# Substitutions in a nanobody against a ChrR-like cupin

Target, a ChrR-like cupin domain-containing protein from Pseudomonadota: MSLHPITATPERMPWIPGSQALGELSLFQGKETVHFKVLSDRRSEGGGMAQIVRFSPPPGMLIKIVANARSEEHIYILSGGHCDKSGRQRLFPGDYLLHPKGLAHGAFLAIETTVFQVYSGEPDELLDFQMIAANG

Starting binder, a 119-residue nanobody: EVQLVESGGGVVQPGGSLRLSCAASGFTGLGAVLYWYRQAAGIERELIASIGLIPMLFYVDSVKGRFTISRDNSENTMYLQMNSLRAEDTGLYYCATLVKKNNKVTRVWGQGTLVTVSS

Computed backbone of the complex, before any changes:
């Protein structure tokens, strides 16, 4: 029975390289493009999970992600922000984004971006993850 | 080039168990993220379970508590342990992985293994 608060102090947690979860999918020329910190994971108990994710696009490149939402995905932008396909920033620190369950969606990142993500259940089904040239 | 081969399908009575295997061959071995899909007649393929490198597990609600996904990286093999099987579990079971080729992520599929649950 786990009826007490769960707390985490992200500043004191190490960043986990994305390659530990995604292997070479998240590498570009041998370098990490994603890091994360798991704040809570209650999926085995009927809940969701929460994490901090840092995307690190290589110079001159965009990170492109395509995924299906398997639960409601709440995203709050802590720094940086999502861009469009041309690299023009469209979301900024302090912005909020929701992907409803079942939505296929894409994202582009041109600058280092850190987000707080909450899934009401299971995280996304990854469909694509690649680096593309910003000027194309 | 990665190739995936499923095995372990067969005919089983309701309430029975089967263990499916997905063996990878090729110079890259198992991918970082592995999937099991199921396709019943007349229905689109549905994702039922997945497993990542650090055990990041997913199960669709209809199989939670009955199916267990696992991986053995030393054998380049993923497994699906299916318990308490029901008639609605009948279908073709596919494994899949994501591979990166020429900086592009693509999904590689096995050919499928048939599971039939009938009395």
């Amino acid at each position: 029975m786990s009826l007490h608060p769960i707390t985490a102090t992200p500043e004191r947690m190490p960043w986990i390289p994305g390659s530990q979860a995604l292997g070479e999918l998240s590498l570009f020329q041998g370098k990490e493009t994603v890091h994360f910190k798991v704040l809570s994971d209650r999926r085995s108990e009927g809940g969701g999970m929460a994490q901090i994710v840092r995307f690190s696009p290589p110079p001159g490149m965009l990170i492109k992600i395509v995924a299906n939402a398997r639960s409601e995905e709440h995203i709050y932008i802590l720094s940086g922000g999502h861009c469009d396909k041309s690299g023009r920033q469209r979301l900024f620190p302090g912005d909020y984004l929701l992907h409803p369950k079942g939505l296929a969606h894409g994202a582009f990142l041109a600058i280092e971006t850190t987000v707080f993500q909450v899934y009401s259940g299971e995280p996304d089904e990854l469909l694509d993850f690649q680096m593309i040239a910003a000027n194309g | 080039e990665v190739q995936l081969v499923e095995s372990g399908g067969g005919v089983v009575q309701p309430g029975g168990s089967l263990r499916l295997s997905c063996a990878a061959s090729g110079f890259t071995g198992l991918g970082a993220v592995l999937y099991w899909y199921r396709q019943a007649a007349g229905i689109e393929r549905e994702l039922i379970a997945s497993i990542g490198l650090i055990p990041m597990l997913f199960y669709v609600d209809s199989v939670k508590g009955r199916f267990t996904i696992s991986r053995d990286n030393s054998e380049n093999t993923m497994y699906l342990q299916m318990n308490s099987l029901r008639a609605e579990d009948t279908g073709l079971y596919y494994c899949a992985t994501l591979v990166k080729k020429n900086n592009k992520v693509t999904r590689v599929w096995g050919q499928g293994t048939l599971v039939t649950v009938s009395s």

The target site centres on two stretches, the partly helical Ser19–Phe28 and the mostly extended Glu122–Met131, together with Arg43 and Arg70. Numbering is sequential along each chain and follows no antibody scheme.

All structures and binding changes here are predicted, not measured. Each variant is compared with the template, the best design so far.

## Variant 1: M56F + K100L

Binder Met56 grazes target Ala21, while Lys100 in CDR3 hydrogen-bonds to the target backbone at Leu25 and Leu27. With M56F + K100L, the predicted hold loosens. Leucine cannot donate those bonds, a possible cause, though neither substitution is isolated.

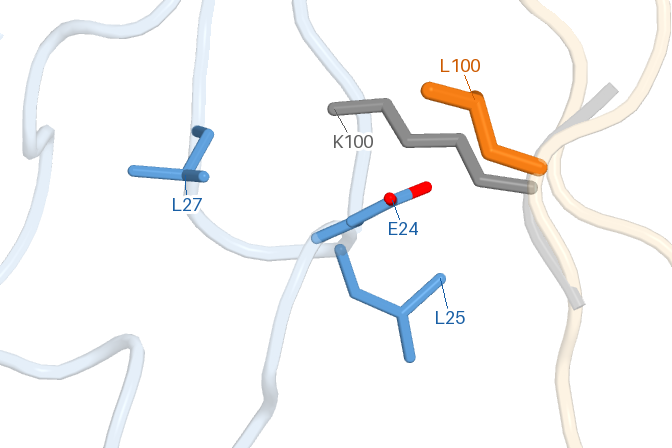
K100L beside target Glu24, Leu25 and Leu27, with the old side chain gray, the new one orange and target residues blue. Dashes in these pictures mark polar contacts in a single prediction; the text follows the consensus of the predictions, so the two can differ.

## Variant 2: V105I

Val105 in CDR3 rests against target Leu25 and Phe129. V105I leaves predicted binding about as it is, and the template stays. The new contacts are uncertain, but a slightly larger branched hydrophobic residue seems tolerated.

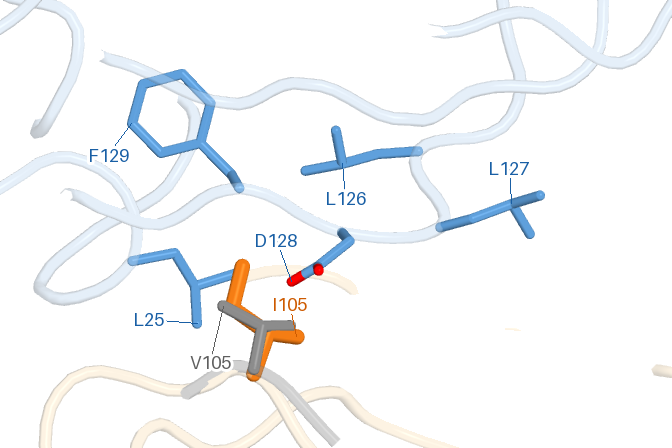
V105I beside target Leu25 and Phe129.

## Variant 3: K100F + K104S

In CDR3, Lys100 bonds to the target backbone and Lys104 only brushes target Gln130. When K100F + K104S enters the template, modelled binding declines. No reliable pose emerges, but both variants lacking the Lys100 amine lose ground, suggesting that it matters.

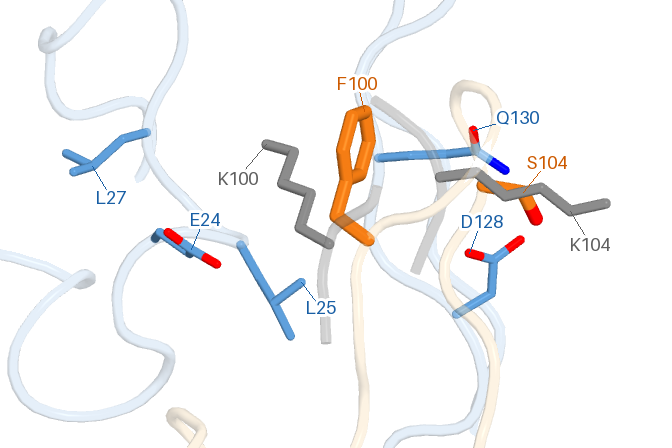
K100F + K104S beside target Leu25, Leu27 and Gln130.

## Variant 4: L53E

Leu53 in CDR2 lightly touches target Ser19, Gln20, Ala21 and Gly23. With L53E in place, the nanobody is predicted to bind worse. The contacts offer little explanation, although none of these neighbours has a positive charge to offset a carboxylate.

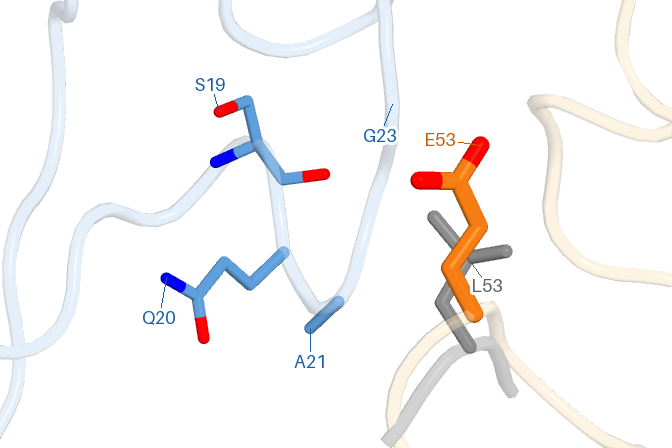
L53E beside target Ser19, Gln20, Ala21 and Gly23.

## Variant 5: K104N + R107N

Binder Lys104 skims target Gln130. Arg107, also in CDR3, forms a salt bridge with target Glu125 and a hydrogen bond to the backbone of target Leu126. Given K104N + R107N, the hold is expected to loosen. Asparagine is neutral and probably too short to replace arginine, though either change could contribute.

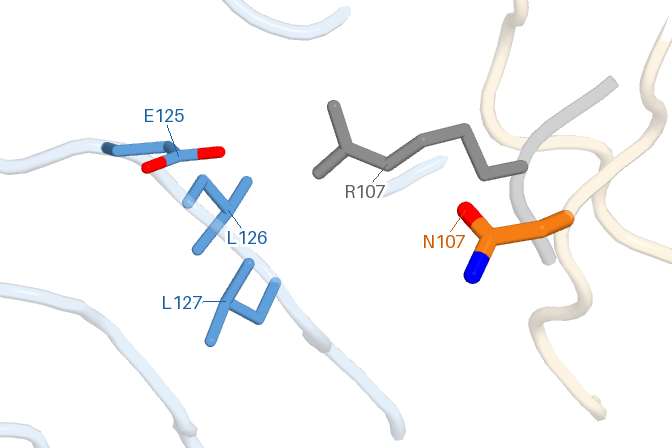
R107N beside target Glu125, Leu126 and Leu127.

## Variant 6: I54E + L98Q

Ile54 in CDR2 lies against target Gln20 and Ala21, and Leu98 in CDR3 against target Leu25 and Leu126. With I54E + L98Q, the computed hold slackens. Making two hydrophobic contact residues polar probably costs packing, but their shares cannot be separated.

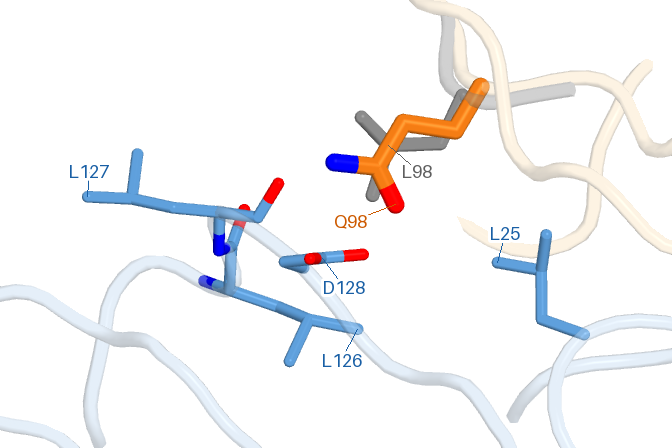
L98Q, overlaid on the template's pose, beside target Leu25 and Leu126.

## Variant 7: A32V

Ala32 in CDR1 sits against target Leu22. What A32V does to predicted binding is weaken it, so the starting design remains the template. There may be little room beyond a methyl group, though no dependable structure confirms this.

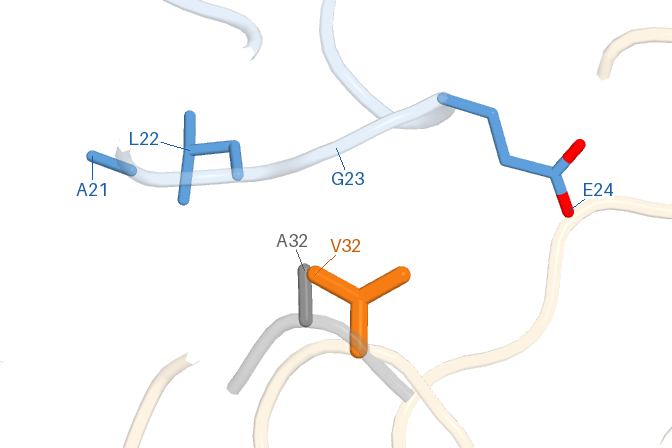
A32V beside target Ala21 through Glu24.

## Variant 8: F58S

Phe58 in CDR2 leans on target Arg70 and Glu122. When F58S is introduced, predicted binding improves greatly, and this variant becomes the template.

Ser58 hydrogen-bonds to both residues, and a small hydroxyl likely suits this charged pair better than a phenyl ring does. Elsewhere, binder Val33 gains contact with target Leu22, binder Tyr37 settles against target Glu125, and binder Leu53 forms a backbone bond with target Ala21, which loses its packing with binder Ile54.

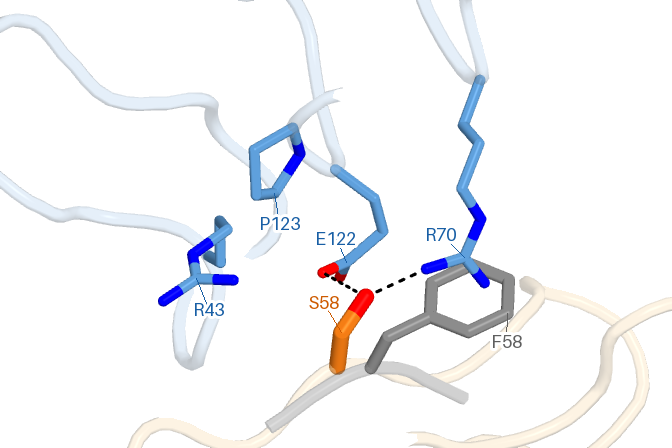
F58S beside target Arg70 and Glu122.

## Variant 9: V105A

Binder Val105 now rests on target Leu25. With V105A in place, predicted binding is about the same, and the template keeps valine. Alanine scarcely reaches the target, but new contacts from binder Lys100 and Lys104 to target Glu24 and Gln130, respectively, may compensate.

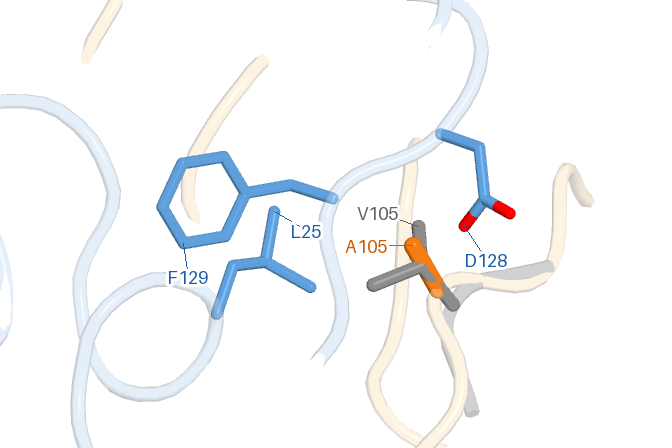
V105A beside target Leu25, Asp128 and Phe129.

## Variant 10: L57E + L98F

The backbone of Leu57 in CDR2 hydrogen-bonds to target Arg43, and binder Leu98 touches target Leu25 and Leu126. Provided L57E + L98F is present, the hold is predicted to tighten. Both substitutions carry forward.

Glu57 keeps the backbone bond, while Phe98 also reaches target Leu127. Binder Val105 gains a backbone bond to target Gln130, and binder Asn103 loses its bond to target Met131. The ring may cover the leucine patch more fully, and an acid near Arg43 may help, but neither effect is isolated.

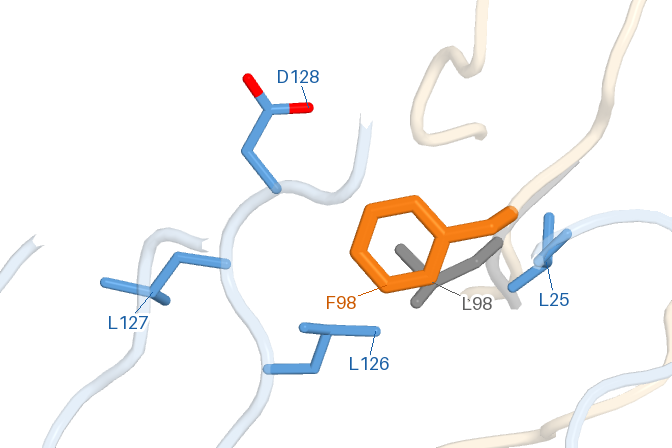
L98F beside target Leu25, Leu126 and Leu127.

## Variant 11: S58Y + V105A

Binder Ser58 bonds to target Arg70 and Glu122, and binder Val105 contacts target Leu25, Phe129 and Gln130. With S58Y + V105A, the predicted hold loosens sharply. The pose is unresolved, and the cause could be the ring at 58, the trimmed side chain at 105, or both.

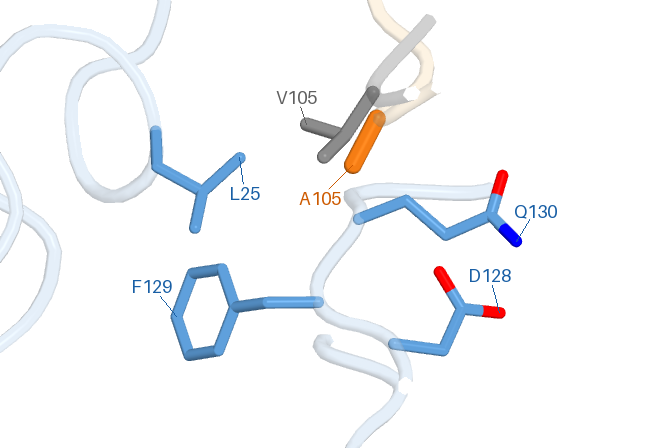
V105A beside target Leu25, Phe129 and Gln130.

## Variant 12: Y35F + S58G

Tyr35 in CDR1 grazes target Leu126, while binder Ser58 bridges target Arg70 and Glu122. The computed effect of Y35F + S58G is weaker binding. Phe35 keeps the marginal contact, whereas Gly58 loses both hydrogen bonds. The missing serine hydroxyl is a plausible cause, although Y35F may contribute.

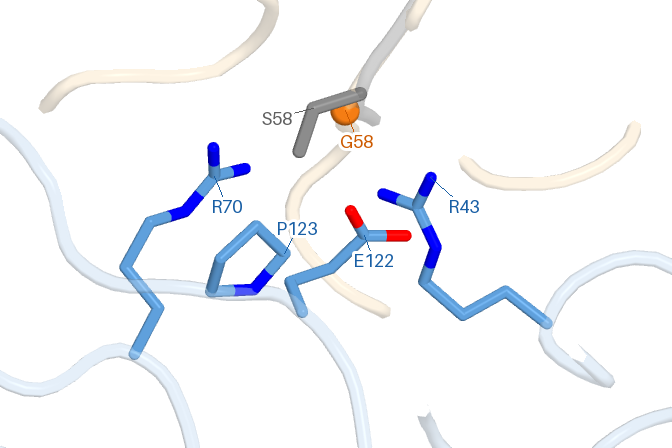
S58G beside target Arg43, Arg70 and Glu122.

## Variant 13: V105A

In this template, binder Val105 lies against target Leu25 and Phe129, with its backbone bonded to target Gln130. When V105A is introduced alone, predicted binding declines steeply.

Ala105 makes only glancing contacts and lacks the backbone bond. The same substitution is neutral in variant 9, so L57E + L98F appears to make the interface depend more on valine. V105A could also account for variant 11, leaving the effect of S58Y unknown.

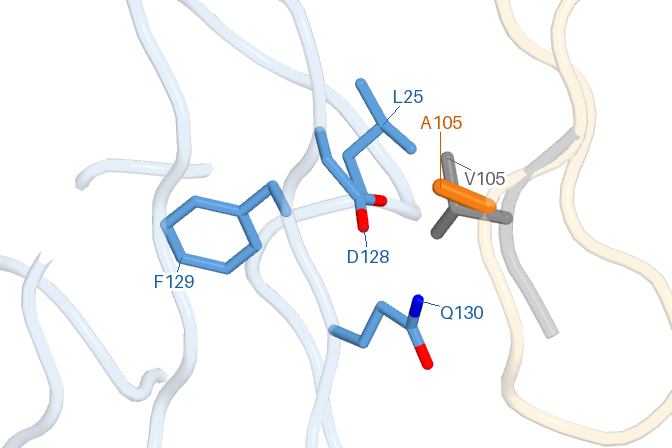
V105A beside target Leu25 and Asp128 through Gln130.

## Variant 14: R107Y

Binder Arg107 bonds to the backbone of target Leu126 and lies along target Leu127. With R107Y in place, the nanobody is predicted to bind far worse. Tyrosine cannot be placed reliably, but like asparagine it probably fails to reproduce arginine's long, flexible reach to that backbone.

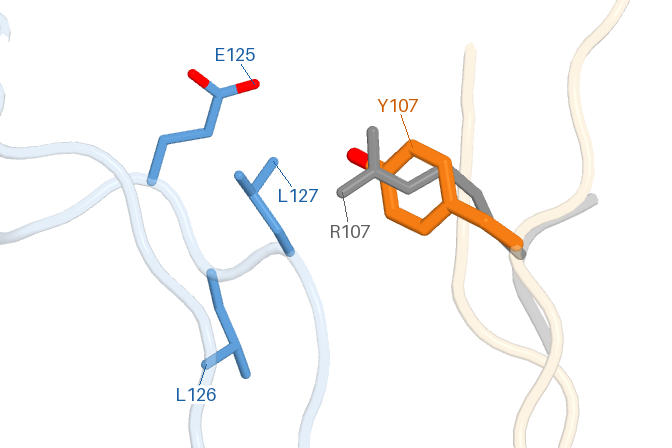
R107Y beside target Glu125, Leu126 and Leu127.

## Variant 15: V33P

Val33 in CDR1 touches target Leu22. Given V33P, the hold is expected to tighten, and this variant becomes the template.

Pro33 contacts target Leu22 and Leu25. Binder Leu30 and Gly31 gain backbone hydrogen bonds to target Glu24, and Leu30 also meets target Gly23. Binder Ala32 and Arg107 give up packing against target Leu22 and Leu127, respectively. Proline restricts the backbone and may favor a loop shape that fits this stretch.

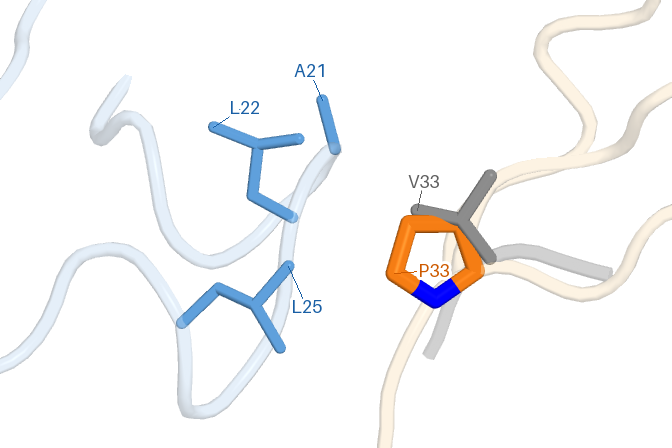
V33P beside target Ala21, Leu22 and Leu25.

## Variant 16: A32K

Binder Ala32 now sits against target Leu25. With A32K, the modelled hold loosens greatly. Lys32 forms a salt bridge with target Glu24, but binder Leu30 and Gly31 lose their backbone bonds to it. As with valine, extra bulk seems poorly accommodated, even with a charge partner available.

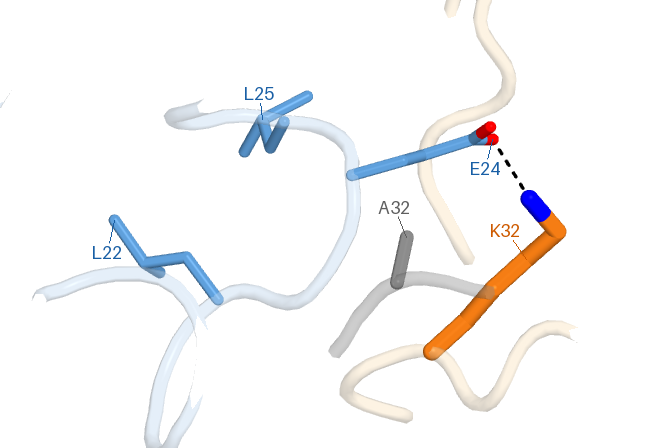
A32K beside target Leu22, Glu24 and Leu25.

## Variant 17: S58F

Binder Ser58 still hydrogen-bonds to target Arg70 and Glu122. What S58F does to predicted binding is weaken it severely. The ring touches both residues without those bonds, and binder Leu30 and Met56 lose contacts elsewhere. This mirrors variant 8 and supports a preference for a small polar residue here.

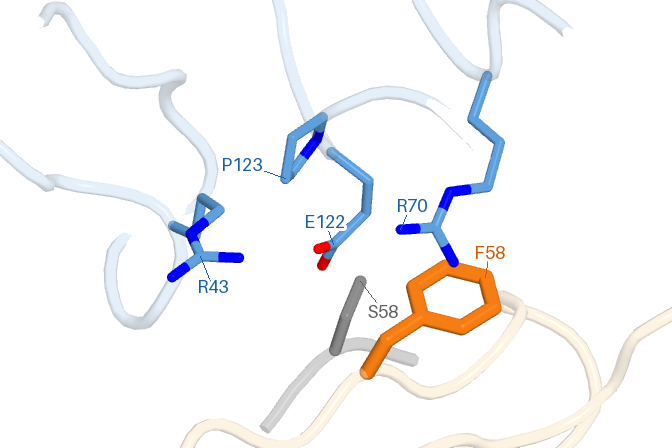
S58F beside target Arg70 and Glu122.

## What the target wants

The best design is variant 15, carrying V33P + L57E + F58S + L98F, and it is predicted to bind far better than the start.

Final sequence: EVQLVESGGGVVQPGGSLRLSCAASGFTGLGAPLYWYRQAAGIERELIASIGLIPMESYVDSVKGRFTISRDNSENTMYLQMNSLRAEDTGLYYCATFVKKNNKVTRVWGQGTLVTVSS

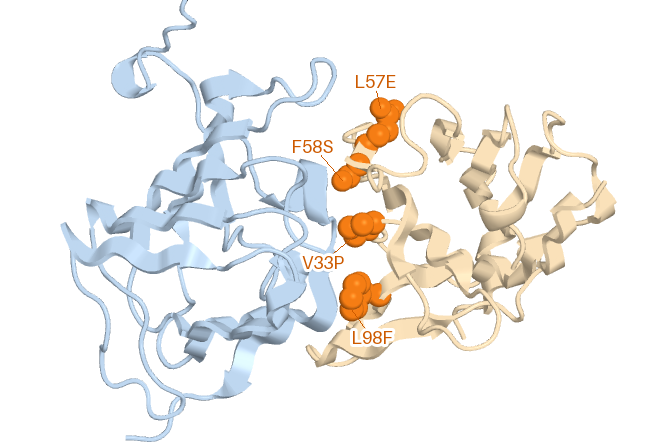
The final complex, with the target pale blue, the binder pale orange and side chains that differ from the start as orange spheres.

The predictions favor hydrophobic side chains over the target's leucine-rich surface: binder Pro33 on target Leu22 and Leu25, binder Val105 on target Leu25 and Phe129, and binder Phe98, tested only alongside Glu57, on target Leu25, Leu126 and Leu127.

They also favor serine at binder position 58, bridging target Arg70 and Glu122, and long hydrogen-bond donors that reach the target backbone, namely binder Arg107 and, less certainly, Lys100. Binder position 32 is best kept small, which appears to preserve the CDR1 backbone bonds to target Glu24.

In the binder, the predictions argue against phenylalanine at 58, bulk at 32, glutamate at 53, tyrosine at 107 and, once Glu57 and Phe98 are present, alanine at 105.